Scientist: The target is the DUF2059 domain-containing protein from a Myxococcales bacterium.

Target sequence: MGALSDKLLGDSRTKVEADCVRVIEDEVASKRGATGLAVKAAFKMITAFKRDIVPDAVHHLLPDFVTQLEPIYAEFTAAGSGDIASYCTRNGDRIAEALLGITDQRAESSKHGTLVKAYKKLRPQGKKHVEAAMPRIGAMLAANGC

Starting binder: MDEADREVVRRARRRFEQLPGDGPDRDFWQPVVLLQAAREVVRRVGDDPERAARLHAELEREMRRVLRRLERRWRRQ

Folding the sequences together gives this model.
Amino acid sequence: MGALSDKLLGDSRTKVEADCVRVIEDEVASKRGATGLAVKAAFKMITAFKRDIVPDAVHHLLPDFVTQLEPIYAEFTAAGSGDIASYCTRNGDRIAEALLGITDQRAESSKHGTLVKAYKKLRPQGKKHVEAAMPRIGAMLAANGC
Amino acid sequence: MDEADREVVRRARRRFEQLPGDGPDRDFWQPVVLLQAAREVVRRVGDDPERAARLHAELEREMRRVLRRLERRWRRQ
């Protein structure tokens, strides 16, 4: 029911979900070095197990992600700052933490300590990858009326 | 494949066995398990592409075996 939800989860939702998948794919494709090899190998293995695993995850998580971003978006609009892409880059740490707050909640509800430990091991590097994706995330938001 | 490589596979198997059968929860946890397994391969073998390829192939084989077993169990419930 917020301004960001109206833009991303209304009539445009299917396009927004596809755009999010494209952001993820483009970020994976852009990774270099030993870290890049790891990310690309993981992506290939994940999609080999289930072709639509990334689109499905985006579909299930997008509403919660948008809800977490609503206050940050409201600050952006109230400040009258330049453009959303610049704002995302300047606030990348805060935005990444907001998004990871949703995955934290999902992990915290699990009774399986083994899975929770795996999530906790991935989280620091995951945050760095989300921060690195801020230019693409910001561009995606701009393209969808933000 | 040495004992340390086999341990990477065993850890991934143990995590995979804990995957929930519920679709939304599985869609969250399956990538987590696979990402952690891939991370452990890189830490184990670094940038040795032949060894990495062998370890990834063994992981994929084992994960598919576990998943087939889990899917049979989930269908019975």

All structures and binding outcomes here are predictions from modeled complexes, not measurements.

How does E60H, in the binder's third helix, bind compared with the starting baseline?

Colleague: About equally, by prediction, so the baseline stays. Histidine rests against target F49 as glutamate does, suggesting this contact needs no negative charge.

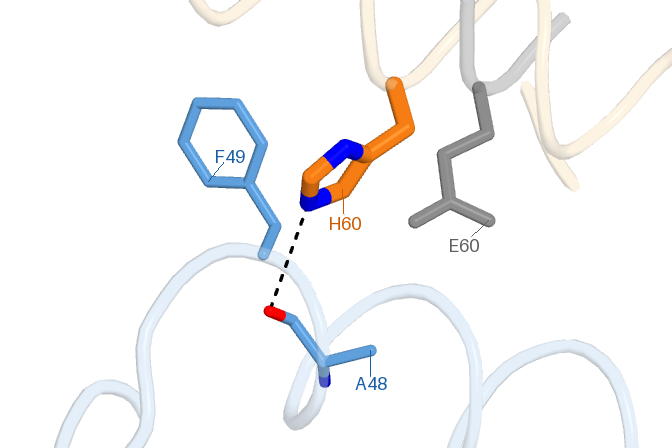
E60H beside target A48 and F49, with the old side chain gray, the new orange and target residues blue. The close-ups each come from a single predicted structure, whose polar contacts are dashed; the discussion ignores those that don't recur across predictions.

Scientist: Is weaker binding predicted for F28W in helix two with R64L in helix three?

Colleague: Yes, predicted binding is much weaker. Tryptophan keeps target T103 and R106 but loses Y119, perhaps fitting poorly because of its bulk. Leucine keeps target F49 but gives up arginine's hydrogen bond to the A48 backbone. This step alone cannot separate their effects.

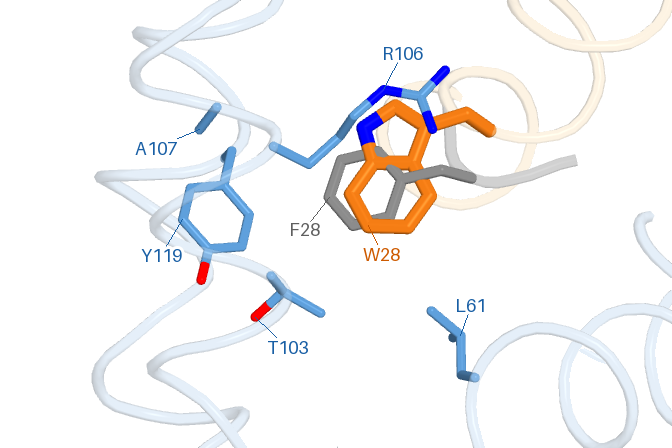
F28W near target T103, R106 and Y119.

Scientist: Does F28M with Q36E, both in helix two, make a better or worse binder?

Colleague: A far worse one, as modeled. Methionine retains phenylalanine's partners, target T103, R106 and Y119, though without a flat ring. Glutamate keeps target A118 and K121 but loses L122. Either replacement could be responsible.

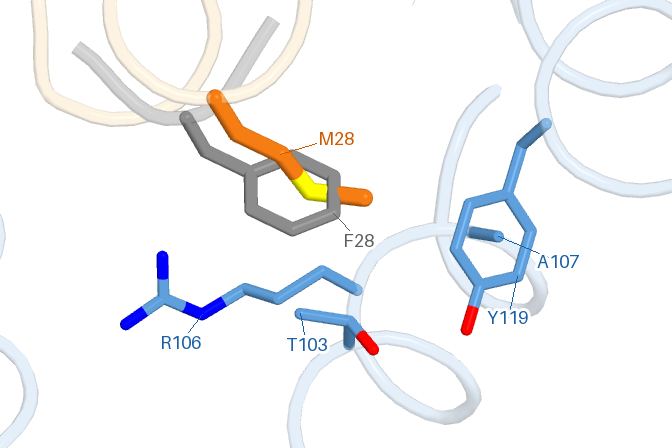
F28M near target T103, R106 and Y119.

Scientist: Which binds more tightly, R64L alone or the baseline?

Colleague: R64L is predicted to, and becomes the baseline. The hydrogen bond to target A48 goes, but nonpolar leucine plausibly suits the F49 ring better than charged arginine. Binder R26 also gains a hydrogen bond to the F49 backbone. This implicates F28W in the earlier pair's loss.

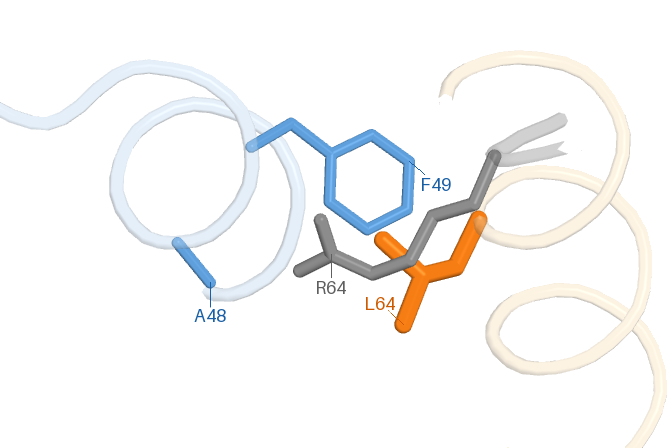
R64L beside target A48 and F49.

Scientist: How would W29E with E40D, both in helix two, change engagement?

Colleague: Predicted engagement weakens sharply. Tryptophan spans target A107, S110, L115, V116 and Y119, whereas glutamate only touches L115 and hydrogen-bonds to S110. Binder position 40 has no stable contact either way, so I suspect W29E.

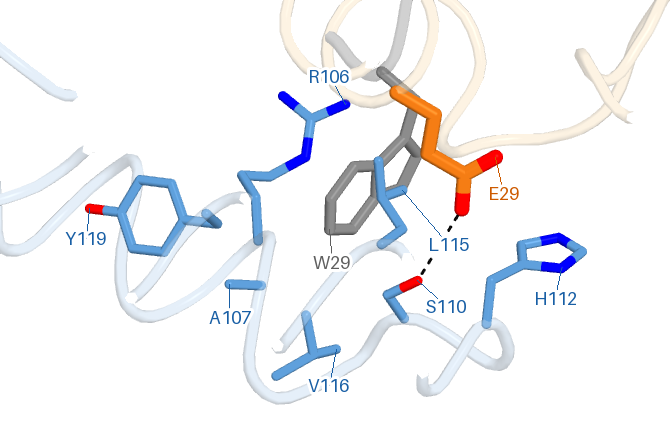
W29E near target A107, S110, L115, V116 and Y119.

Scientist: How does W29E alone compare with the baseline?

Colleague: Its modeled binding is far weaker, even without E40D. Of tryptophan's partners, only target L115 remains. A small, charged side chain apparently cannot cover this largely nonpolar patch.

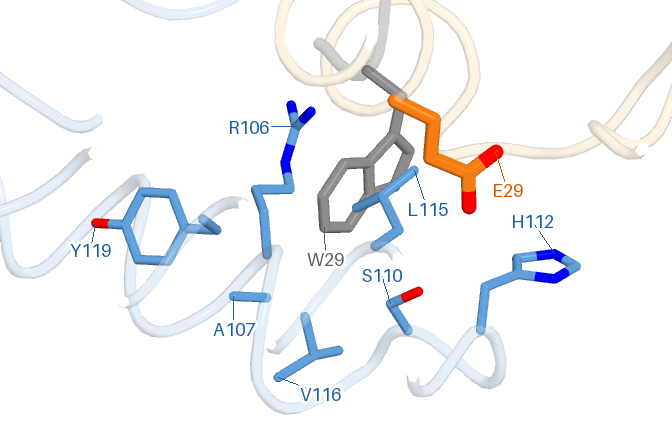
W29E with target L115, V116 and Y119.

Scientist: Should we expect Q30M, next along that helix, to bind less well?

Colleague: Yes, weaker binding is predicted. Glutamine lies against target I53, while methionine shifts to F49, and binder R26 loses its hydrogen bond there. Methionine may disturb the local fit despite being more hydrophobic.

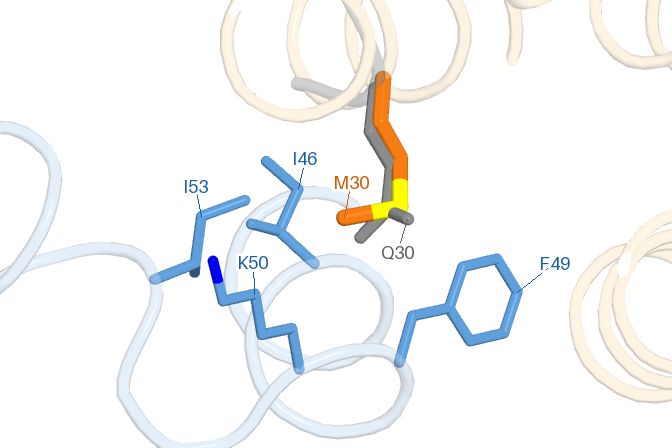
Q30M among target I46, F49, K50 and I53.

Scientist: Is the binder better or worse with W29E plus H56L in helix three?

Colleague: Worse, the predictions say, though less severely than with W29E alone. Glutamate again holds only target L115. Histidine touches target A41, and leucine adds L37. That extra nonpolar contact may soften the loss, but the baseline stays.

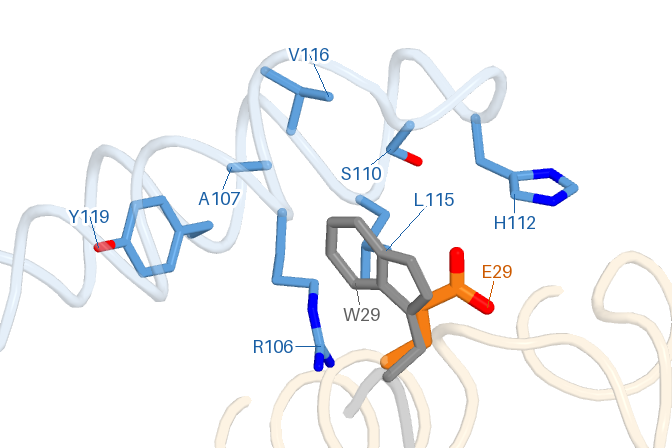
W29E beside target A107, L115 and Y119.

Scientist: Which binds more tightly, the baseline or P24L, early in helix two, with W29E?

Colleague: The baseline, by a wide predicted margin. Proline only grazes target R106, while tryptophan covers the patch around L115. The variant cannot be placed reliably, so its contacts are unknown, though W29E alone already costs a great deal.

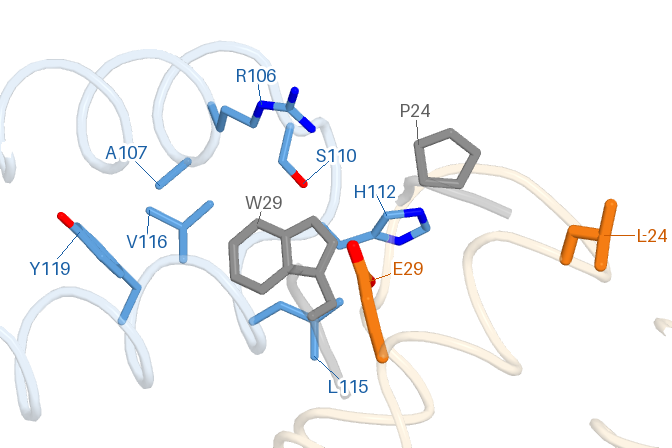
The W29E, P24L variant overlaid on the earlier design's pose, near target R106, L115 and Y119.

Scientist: What do Q18N in helix one and L59M in helix three do to engagement?

Colleague: They greatly weaken it in the model. Glutamine reaches target L115, whereas the shorter asparagine finds no lasting partner. Methionine touches target M45 just as leucine does. Lost reach is a plausible cause, but neither replacement is isolated.

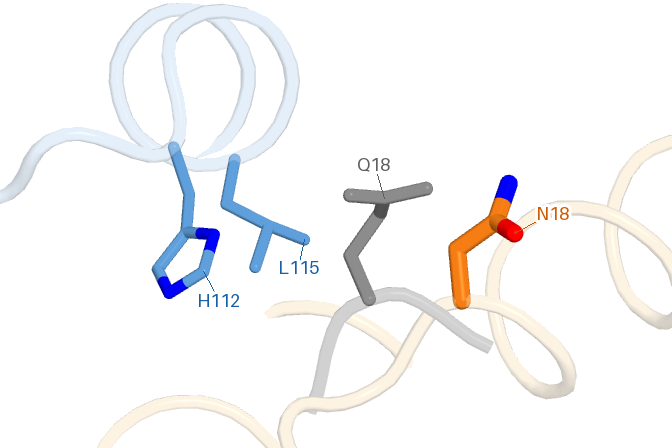
Q18N near target H112 and L115.

Scientist: Describe how F28M binds on its own.

Colleague: Far more weakly than the baseline, by prediction. Phenylalanine touches target T103, R106, A107 and Y119, and methionine keeps only R106 and A107. Since both methionine variants and the tryptophan variant fare badly, I infer that this site favors phenylalanine's particular size and shape.

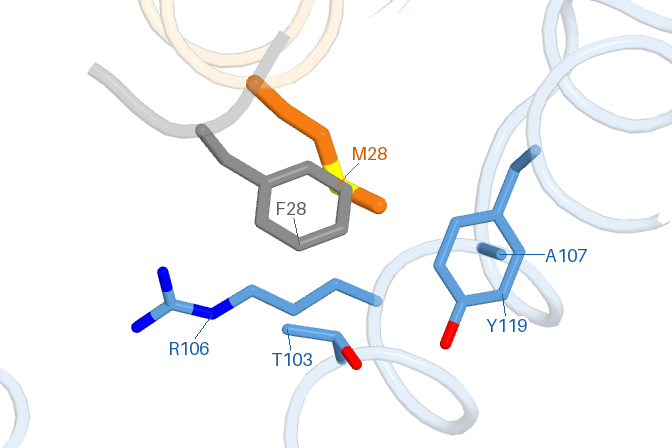
F28M among target T103, R106, A107 and Y119.

Scientist: Is weaker binding predicted for G21S, in a loop, with A52Q in helix three?

Colleague: No, better binding is predicted, and both enter the baseline. Binder position 21 has no persistent contact before or after. Nor does alanine at 52, but the longer glutamine reaches target L37 and hydrogen-bonds to the A34 backbone. Binder Q30 also gains a hydrogen bond to the target I46 backbone. A52Q offers the more visible explanation, though G21S may contribute.

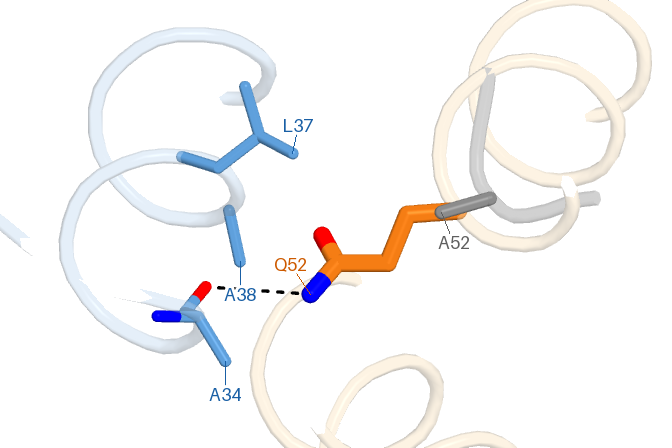
A52Q beside target A34, L37 and A38.

Scientist: Does W29E with Q30M make this a better or worse binder?

Colleague: A much worse one, as computed. Glutamate retains only target L115, while methionine trades target I53 and the I46 hydrogen bond for F49. Its side chain lacks glutamine's hydrogen-bonding amide, and each replacement was already unfavorable alone.

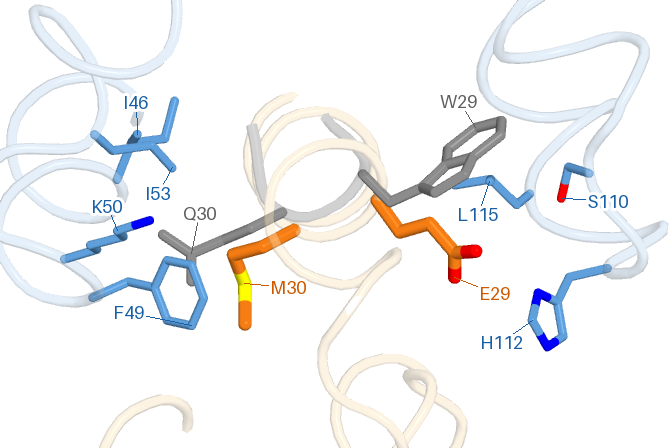
W29E and Q30M with target I46, F49, I53 and L115.

Scientist: Which binds more tightly, P24L alone or the baseline?

Colleague: Neither; the predictions look equivalent, so proline stays. It just brushes target H60, and leucine makes fuller contact, apparently without adding much.

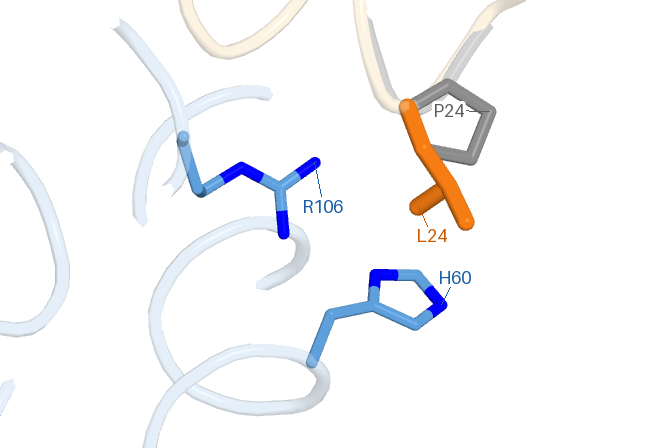
P24L near target H60 and R106.

Scientist: How would W29E with E60H change engagement?

Colleague: Modeled engagement falls steeply. Glutamate at 29 keeps target L115 and hydrogen-bonds to S110, but loses A107, V116 and Y119. Histidine at 60 keeps target M45 and gains A48, while giving up F49 and a salt bridge to K44. E60H was neutral earlier, so W29E probably dominates.

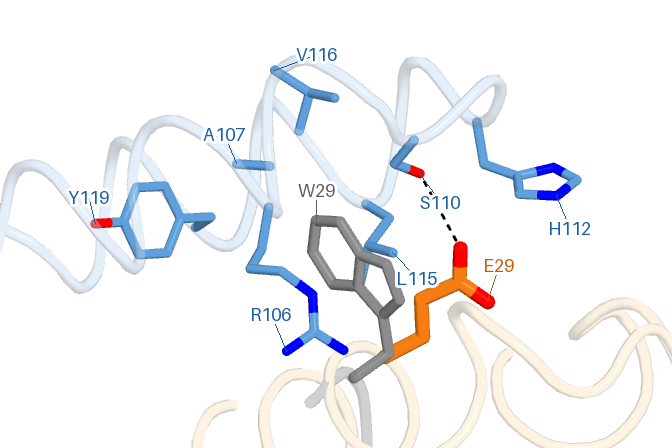
W29E near target S110, L115, V116 and Y119.

Scientist: And how does W29E alone bind, compared with the present baseline?

Colleague: Far more weakly, the model predicts. Tryptophan's broad contact again shrinks to target L115. The improvements elsewhere seem unable to replace that buried ring.

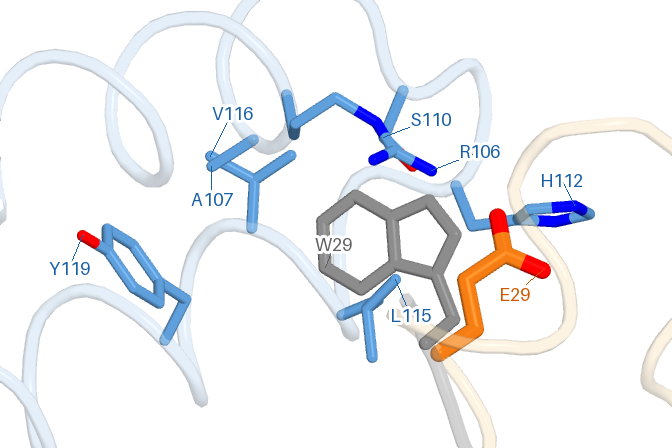
W29E against target A107, L115, V116 and Y119.

Scientist: Which design is best overall?

Colleague: The one carrying G21S, A52Q and R64L. It is predicted to bind far better than the start, with a confidently modeled interface.

Its sequence: MDEADREVVRRARRRFEQLPSDGPDRDFWQPVVLLQAAREVVRRVGDDPERQARLHAELEREMLRVLRRLERRWRRQ

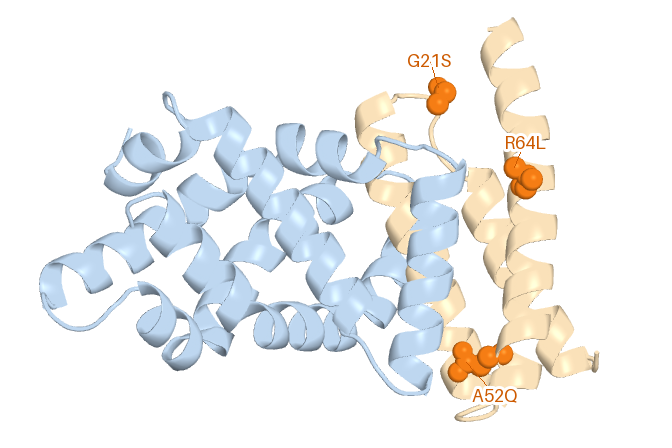
The final complex, target pale blue and binder pale orange, with side chains that differ from the start as orange spheres.

Scientist: What does this target want from a binder?

Colleague: The predictions favor aromatic anchors on helix two: F28 against target T103, R106 and Y119, and W29 across target A107, S110, L115, V116 and Y119. They also favor nonpolar side chains around target F49, where binder L64 joins F16, L34, M63 and L67, although only position 64 was varied among these.

Glutamine suits binder position 30, beside target I46 and I53. It probably also suits 52, reaching target A34 and L37, and 18, reaching target L115, though that evidence comes from paired replacements. Binder positions 24 and 60 tolerate leucine and histidine, respectively, without predicted gain. The replacements to avoid are glutamate at 29, methionine at 28 or 30, and probably tryptophan at 28.